User: The target is a core-binding (CB) domain-containing protein from Gammaproteobacteria, and the binder is a nanobody, with each chain numbered straight through from its first residue.
Target sequence: MSTSSFLESIRHILRTKHYSIQTEKAYLLWIKRFIIFNQKRHPKDMGEEEASNYLTYLAVNRNVTSSTQNLALCAIVFMYKHVCERELIPS
Starting nanobody, the first template: QVQLVESGGGLVQVGGSLRLSCVVSGSFFIFATVGWYRQAPGKRREMVADISNQGTTNYAGSVKGRFTISRDNAKKTSYLQMNNVKPEDTGVYYCRLTFLSEYWGQGTQVTVSS

A model of the two together, with the target as the first chain:
């Protein structure tokens, strides 16, 4: 599956859940950047280590604000919860 | 892998205080939400408190004003300060860590005696 096709699937889920257009654009941007940072590996083949490394890179190497880093965090969590079918709820 | 180790449980008198700790092995602690849950015999595990990666706290109504959750990101540790404990606070207290998945500790027993 191409990155473009995968991002379109995420866009459809965001629209179905009635996220704002601004949130949709931001989430898609950060998800794309996360994938590219990890050599275009499919998110199903990545996990907490890759997400932690990317978020650390944003803070340490790119000096993003804490609010920007948290936006990236939220986007990555959303992708795994709703697209890669990971459960974030106790069981 | 990720391990969560709770400590600080034990016997405490009604009205007393106790401090629980949860030490986490894992580099992603700073991005995760930490929660404390408890389970009394024959009851469901219930949320007590949680604290987000940004420090936002939530408490169950039954403990609000008596318990305080905190975190120390440098030590990868969460604390639950239990003040003015009541008999109904008796149970096994579990630490929960949530990032992309959830992880649970083994639990620590708290027993409130009169």
């Amino acid at each position: 599956m191409s990155t473009s096709s995968f991002l379109e699937s995420i866009r459809h889920i965001l629209r179905t859940k009635h996220y704002s257009i601004q949130t949709e654009k931001a989430y898609l941007l950060w998800i794309k950047r996360f994938i590219i940072f990890n050599q275009k590996r499919h998110p199903k083949d990545m996990g907490e280590e890759e997400a932690s490394n990317y978020l650390t890179y944003l803070a340490v190497n790119r000096n993003v604000t804490s609010s920007t880093q948290n936006l990236a965090l939220c986007a990555i969590v959303f992708m795994y919860k709703h697209v890669c079918e990971r459960e974030l709820i106790p069981s | 892998q990720v391990q969560l180790v709770e400590s600080g449980g034990g016997l405490v008198q009604v009205g007393g205080s106790l401090r629980l700790s949860c030490v986490v092995s894992g580099s992603f602690f700073i991005f995760a939400t930490v929660g404390w849950y408890r389970q009394a015999p024959g009851k469901r595990r219930e949320m007590v408190a949680d604290i987000s990666n940004q420090g936002t706290t939530n408490y169950a109504g039954s403990v609000k004003g008596r318990f305080t959750i905190s975190r120390d990101n440098a030590k990868k540790t969460s604390y639950l300060q239990m003040n003015n404990v009541k008999p109904e606070d008796t149970g096994v207290y579990y630490c929960r860590l949530t990032f992309l998945s959830e992880y649970w500790g083994q639990g620590t027993q708290v027993t409130v005696s009169s």
Every structure and every binding outcome discussed here is computed, and none has been measured. The first variant is F99A/S101N. Explain how it changes binding to the target.

Model: It is predicted to erode binding badly, so the template stays as it is. Both residues sit in CDR3. In the template, F99 packs against the target's E48, A51, L73 and V77, while S101 hydrogen-bonds to the target's E48 through both backbone and side chain. With the two swaps, the model finds no pose it trusts. A likely reason is size: alanine is far too small to fill the space of a phenylalanine.

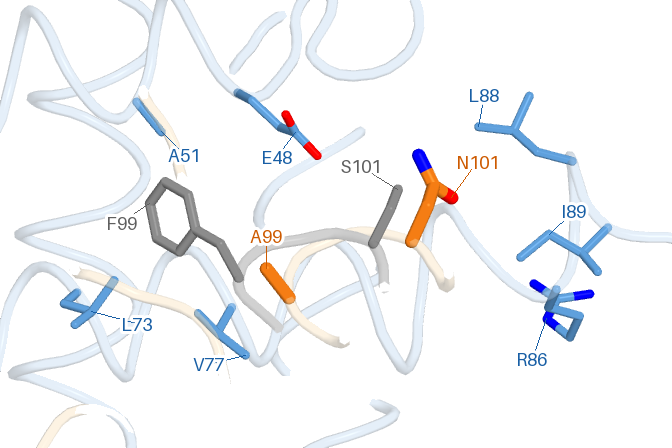
F99A and S101N beside the target's E48, A51, L73 and V77, with the old side chains in gray, the new ones in orange and the target in blue. Only one of the repeated predictions is pictured each time, with dashes for its possible hydrogen bonds; the discussion ignores those that don't recur across predictions.

User: Next is F31H/R96M/Y103H on the same template. Characterise the binding outcome.

Model: Strongly impaired binding, by prediction; the template is kept. F31, in CDR1, packs on the target's S52, L55 and L73. In CDR3, Y103 packs on and hydrogen-bonds to the target's E48, while R96 has no lasting contact. None of these can be placed reliably in the variant. Histidine is more polar than phenylalanine, which may suit the greasy L55 and L73 poorly, but the three swaps cannot be separated here.

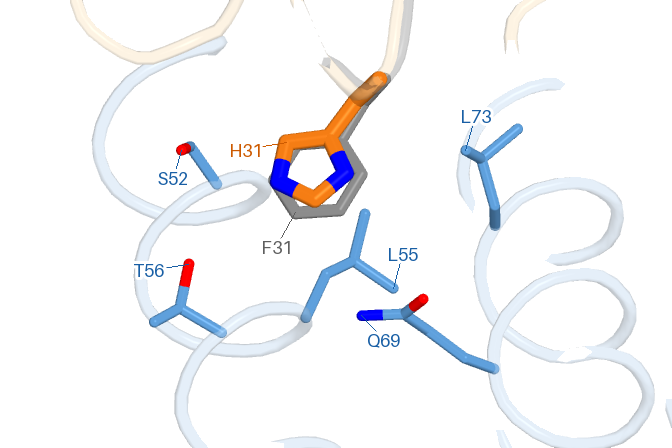
F31H laid onto the earlier design's pose, near the target's S52, L55, T56, Q69 and L73.

User: Take S27E/F28Y/F99Q. Does this variant bind the target less well than the template?

Model: Yes, much less well, according to the prediction, and the template is unchanged. S27 and F28 are in CDR1: S27 only grazes the target's S52, and F28 packs on its E48. F99 is the CDR3 residue resting on E48, A51, L73 and V77. The variant's binding pose is too uncertain to read new contacts from. Glutamine puts a polar group where the template has an aromatic ring against leucine and valine, a plausible part of the loss.

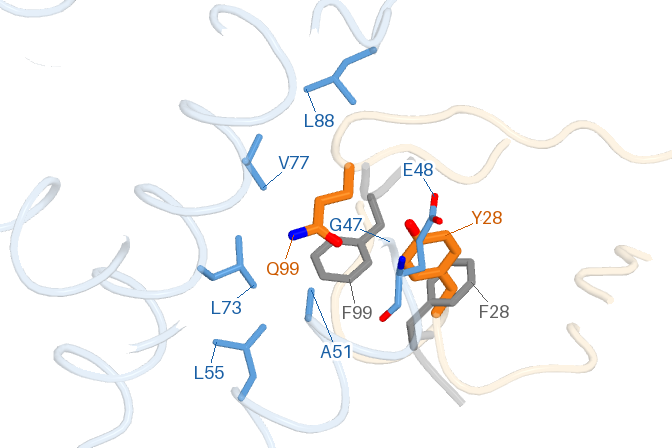
F99Q and F28Y laid onto the earlier design's pose, near the target's E48, A51, L73 and V77.

User: If the F99S/Y103K variant were made, would it lose grip on the target?

Model: Yes, its grip is expected to loosen greatly, and the template stands. Both positions are in CDR3 and both touch the target's E48: F99 by packing, as it also does on A51, L73 and V77, and Y103 by packing and a hydrogen bond. The model offers no dependable arrangement for S99 or K103. Serine is small and polar, so it probably cannot replace the phenylalanine's greasy contact. Lysine's share of the damage is unknown.

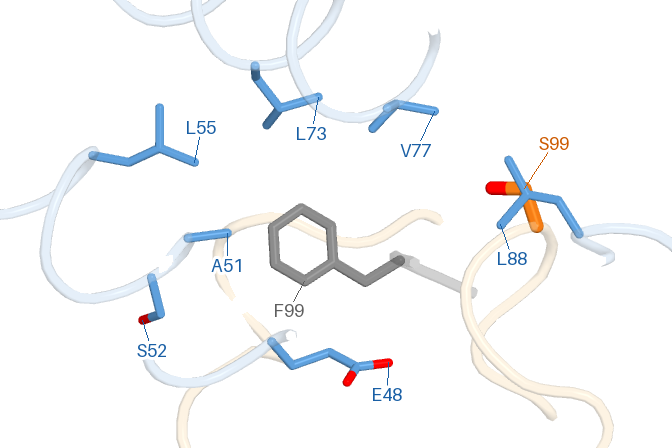
F99S laid onto the earlier design's pose, near the target's E48, A51, L73 and V77.

User: Now S27L/F99S. Explain how it changes binding.

Model: It sharply erodes predicted binding, leaving the template in place. S27, in CDR1, makes only glancing contact with the target's S52, so there is little there to lose. F99 in CDR3 has much more at stake, packing on E48, A51, L73 and V77. The variant again lacks a trustworthy pose. Losing the large ring at 99 is the likelier cause, though the pair was not split.

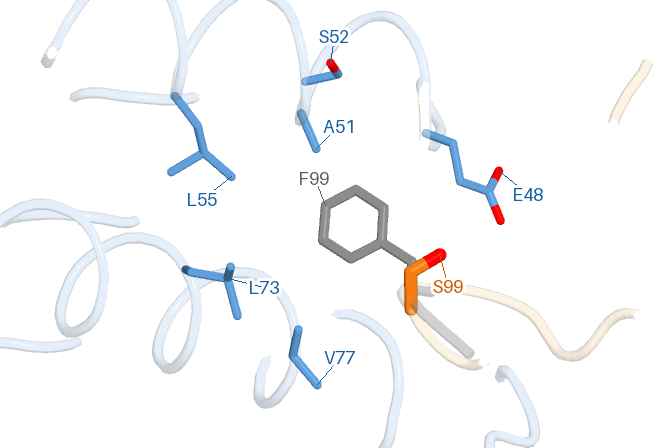
F99S laid onto the earlier design's pose, near the target's E48, A51, S52, L73 and V77.

User: F99L/S101T keeps a greasy residue at 99. Characterise its binding outcome.

Model: Severely impaired binding is predicted, and the template does not change. In CDR3, F99 covers the target's E48, A51, L73 and V77, and S101 hydrogen-bonds to E48 through backbone and side chain. Neither L99 nor T101 settles into a reliable position. Leucine is greasy but not aromatic, so the flat ring itself may matter at 99. T101 could also contribute.

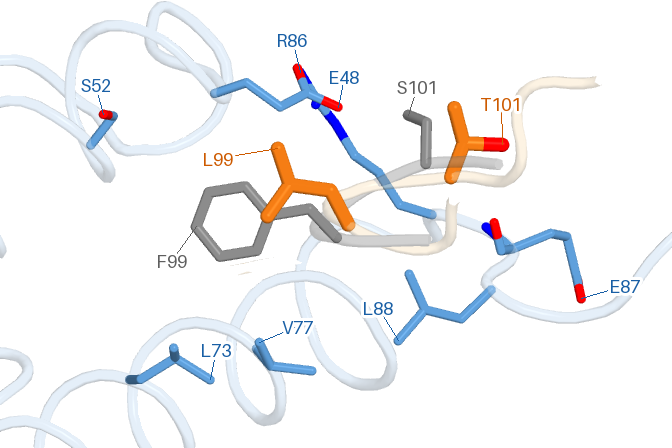
F99L and S101T laid onto the earlier design's pose, near the target's E48, L73, V77 and L88.

User: With N53D/L100K, does the variant bind less well than the template?

Model: Yes, far less well in the prediction, so the template remains. N53, in CDR2, hydrogen-bonds to the target's N70. L100, in CDR3, packs on the target's G47, E48, V77 and Y80. Once both are swapped, the computed complex is no longer convincing. Lysine brings a charge to a spot where leucine makes greasy contact with V77 and Y80, a reasonable suspect, though N53D may share the blame.

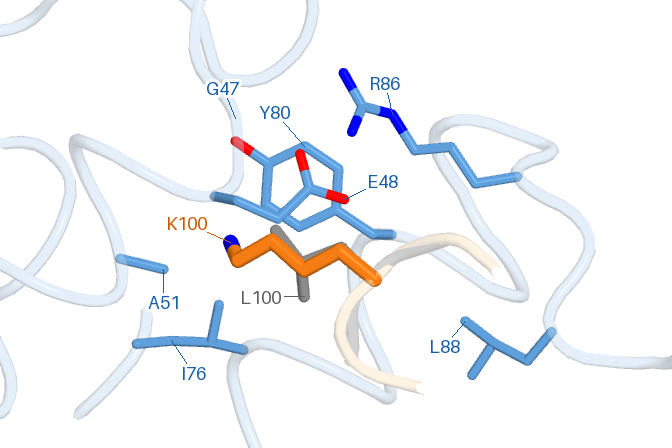
L100K laid onto the earlier design's pose, near the target's G47, E48, I76 and Y80.

User: If the R96I/S101F variant were made, would it lose grip?

Model: No, its grip is predicted to stay about the same. With no gain, the template is retained. Both swaps are in CDR3. R96 has no steady contact with the target, and neither does I96. S101 loses its side-chain hydrogen bond to the target's E48, but F101 keeps the backbone one and packs on E48 instead. That packing may make up for the lost bond.

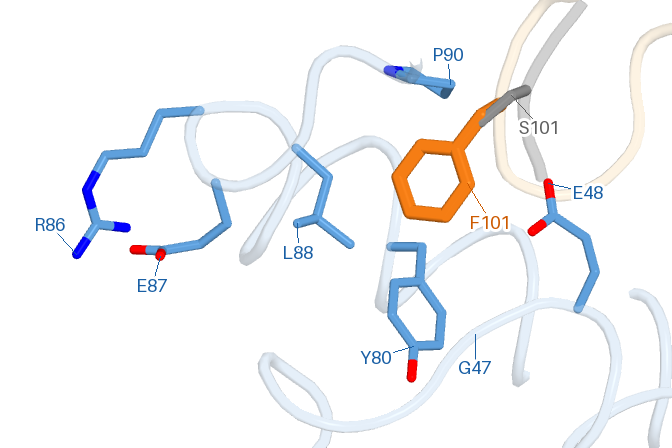
S101F near the target's E48, Y80, L88 and P90.

User: S27Y/F99E next. Explain how it changes binding.

Model: Predicted binding erodes heavily, and the template holds. S27 in CDR1 merely brushes the target's S52, whereas F99 in CDR3 packs on E48, A51, L73 and V77. No firm pose emerges for the variant. Glutamate at 99 would sit close to the target's own E48, and two like charges should repel. What Y27 does alone cannot be told.

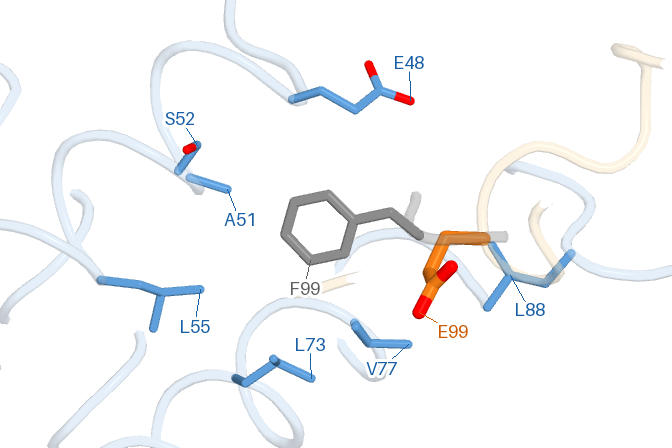
F99E laid onto the earlier design's pose, near the target's E48, A51, L73 and V77.

User: Characterise the binding outcome of F28I/R96M/S101P.

Model: Markedly impaired binding, as modelled; the template is untouched. F28 in CDR1 packs on the target's E48. In CDR3, S101 hydrogen-bonds to the same E48 through backbone and side chain, and R96 touches nothing steadily. The model cannot place the three new residues with confidence. Proline stiffens the backbone, which might upset the loop at 101, but F28I could matter as well.

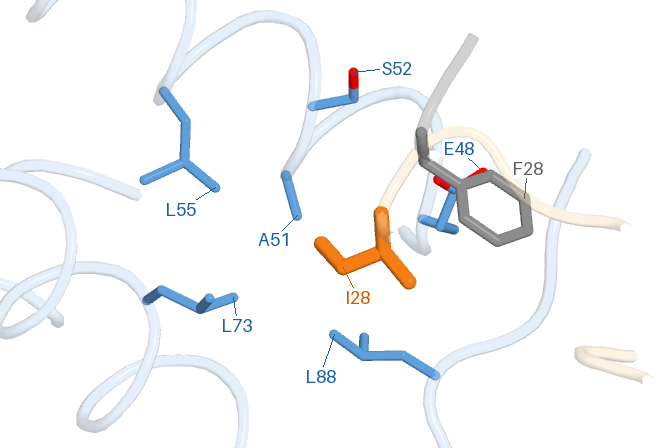
F28I near the target's E48, A51, S52 and L55.

User: Does the I30Q/F31Y variant bind the target less well than the template?

Model: No, it is predicted to bind better, and it becomes the new template. Both swaps are in CDR1. Y31 keeps all of F31's packing on the target's S52, L55 and L73, and adds hydrogen bonds to T56, one to its backbone and one to its side chain. Q30 gains only a faint touch on T56, where I30 had no steady contact. Tyrosine keeps the ring and adds a hydroxyl, which probably explains most of the gain, though Q30 is not ruled out.

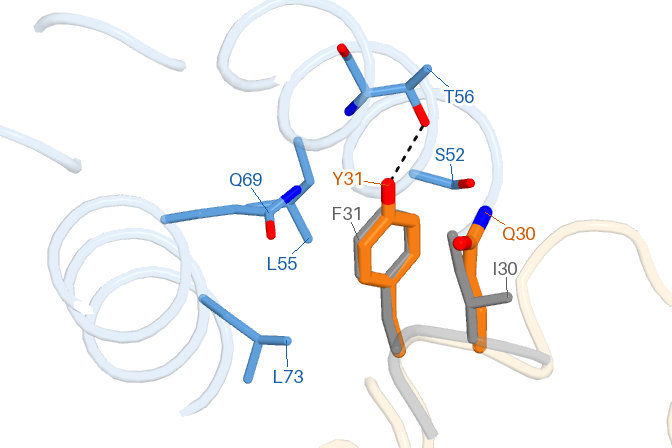
F31Y and I30Q near the target's S52, L55, T56 and L73.

User: On that new template, if Y31D/F99I/L100D were made, would it lose grip?

Model: Yes, its grip is expected to weaken drastically, so the template with Q30 and Y31 stays. Three contact residues change together: Y31 in CDR1, with its packing and its T56 hydrogen bonds, and F99 and L100 in CDR3. F99 now reaches the target's L55 as well as E48, A51, L73 and V77, and L100 packs on G47, E48, V77 and Y80. The variant yields no pose worth trusting. Two aspartates replacing large, mostly greasy side chains are a likely burden, but no single swap can be blamed.

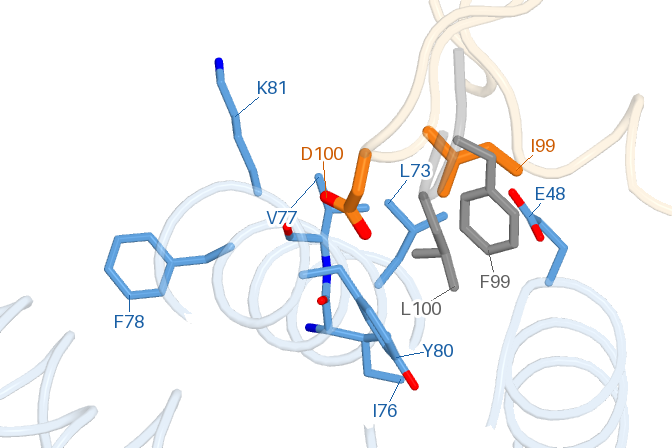
L100D and F99I laid onto the earlier design's pose, near the target's E48, L73, V77 and Y80.

User: Y31H/Q54F is next. Explain how it changes binding.

Model: It erodes predicted binding severely, and the template is kept. This time the contacts can be read. In CDR1, H31 still packs on the target's S52 and L55 and keeps one hydrogen bond to T56, but loses L73 and the bond to T56's backbone. In CDR2, Q54 gives up its hydrogen bond to N70, and F54 packs on S66 and N70. Elsewhere, F99 trades V77 for S52, and Y103 no longer packs on E48. The smaller ring of histidine probably covers less than tyrosine, though these changes look modest for so large a drop.

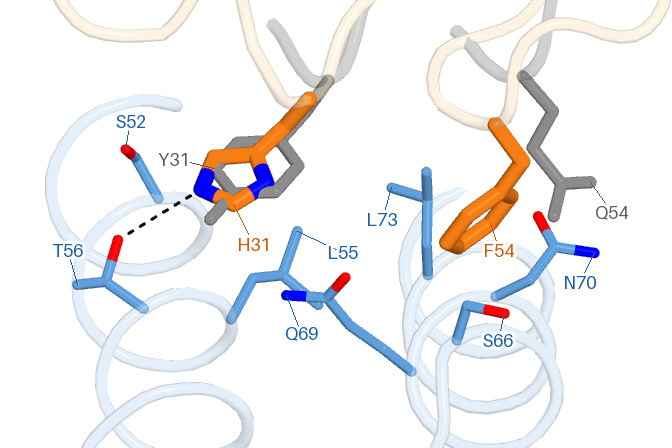
Y31H and Q54F near the target's L55, T56, S66, N70 and L73.

User: Characterise the binding outcome of F99L/S101K.

Model: Greatly impaired binding, by prediction, with no change of template. In CDR3, F99 packs on the target's E48, A51, L55, L73 and V77, and S101 hydrogen-bonds to E48 through backbone and side chain. The model does not commit to a position for L99 or K101. Lysine's charge could in principle suit E48, so the loss of the aromatic ring at 99 is the more natural suspect.

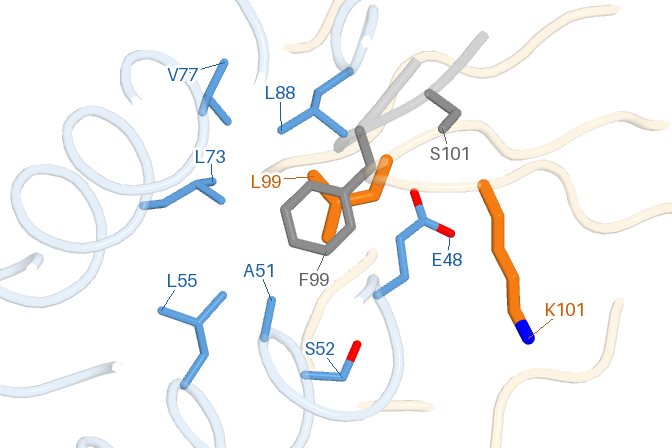
F99L and S101K near the target's E48, A51, L55, L73 and V77.

User: Does E102L/Y103H bind less well than the template?

Model: No, just about as well, in the prediction; the template carries on unchanged. Both are CDR3 swaps. E102 barely reaches the target's L88, while L102 packs on P90. H103 preserves Y103's packing and hydrogen bond to E48. Nearby, L100 gains a backbone hydrogen bond to E48 as S101 loses its side-chain one. Histidine is also an aromatic ring that can hydrogen-bond, which fits the even result.

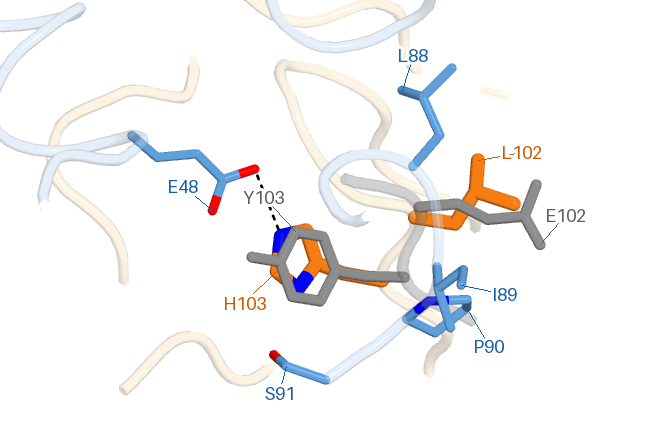
Y103H and E102L near the target's E48, L88 and P90.

User: If the N53W/T98S variant were made, would it lose grip?

Model: No, its grip is predicted to tighten, and this variant is the new template. In CDR2, W53 keeps N53's hydrogen bond to the target's N70 and adds packing on Q69, N70 and L73. Q54 loses its own hydrogen bond to N70. In CDR3, neither T98 nor S98 contacts the target steadily. The broad surface of tryptophan is the likely source of the gain, though T98S is not tested apart.

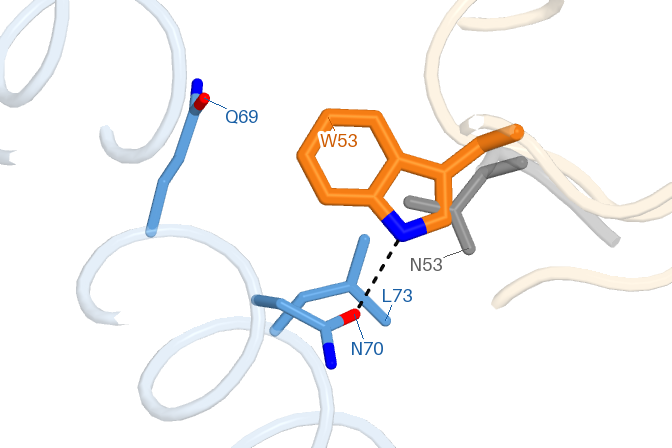
N53W near the target's Q69, N70 and L73.

User: On this latest template, explain how F28W/T33R/S52N changes binding.

Model: It boosts predicted binding, and the template takes on all three swaps. In CDR1, F28 packs on the target's E48, and the larger W28 reaches both E48 and E49. The binder's positions 33, in CDR1, and 52, in CDR2, have no steady contact before or after. The extra aromatic surface at 28 is the most visible explanation, but the contacts cannot exclude help from R33 or N52.

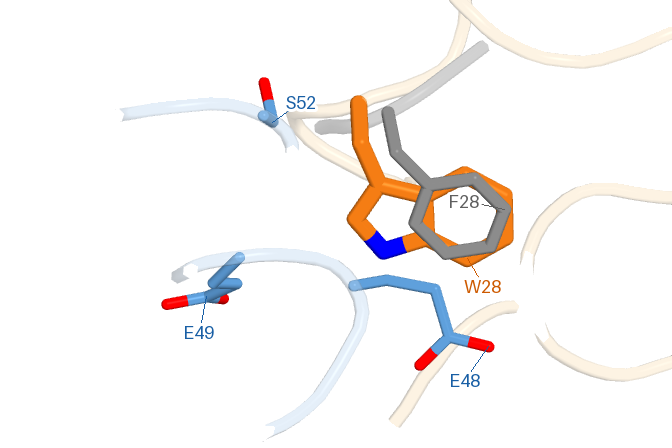
F28W near the target's E48, E49 and S52.

User: Which design is the overall best, and how does it compare with the start?

Model: It is this last variant, predicted to bind far better than the starting nanobody, with a confident modelled interface.
Best design: QVQLVESGGGLVQVGGSLRLSCVVSGSWFQYARVGWYRQAPGKRREMVADINWQGTTNYAGSVKGRFTISRDNAKKTSYLQMNNVKPEDTGVYYCRLSFLSEYWGQGTQVTVSS

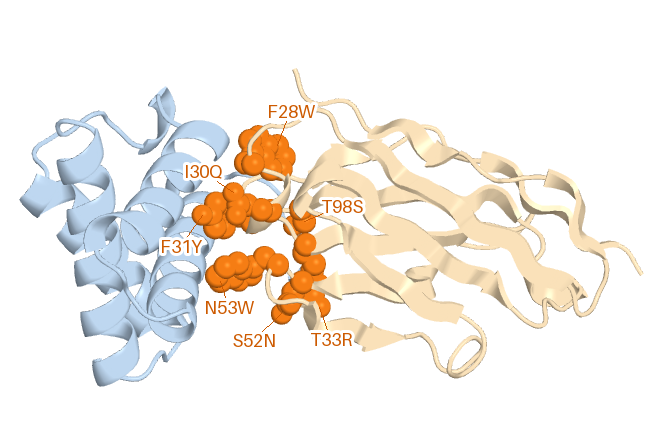
The whole final complex, with the target in pale blue, the binder in pale orange and the side chains that differ from the start as orange spheres.

User: So what does this target want from a binder?

Model: The predictions favor a broad aromatic surface over the target's helices, with a few hydrogen bonds at its edges. F99 is the clearest case: alanine, serine, glutamine, glutamate, leucine and isoleucine all appear in much weaker variants, though always beside other swaps. It packs on the target's E48, A51, L55, L73 and V77. Next to it, L100 should probably stay greasy, since lysine and aspartate both appear only in failing combinations.

At 31, tyrosine is favored, pairing its ring with hydrogen bonds to T56 and, in the final model, Q69. Histidine and aspartate fare badly there, again in company. At 53, tryptophan covers Q69, N70 and L73, and at 28 it covers E48 and E49; both come with gains. Q54 is best left alone, as its one replacement, phenylalanine, sits in a much weaker variant.

Around E48, position 101 seems to matter mainly for its backbone hydrogen bond: phenylalanine is tolerated there, and the final model lacks the serine's side-chain bond. At 103, tyrosine and histidine both serve, while lysine is untested on its own. Positions 96 and 102 look forgiving, with isoleucine and leucine respectively costing nothing visible. Position 27 stays unresolved, because it only ever changes together with F99. Above all, avoid small, polar or charged side chains at 99, where the target offers mostly greasy surface.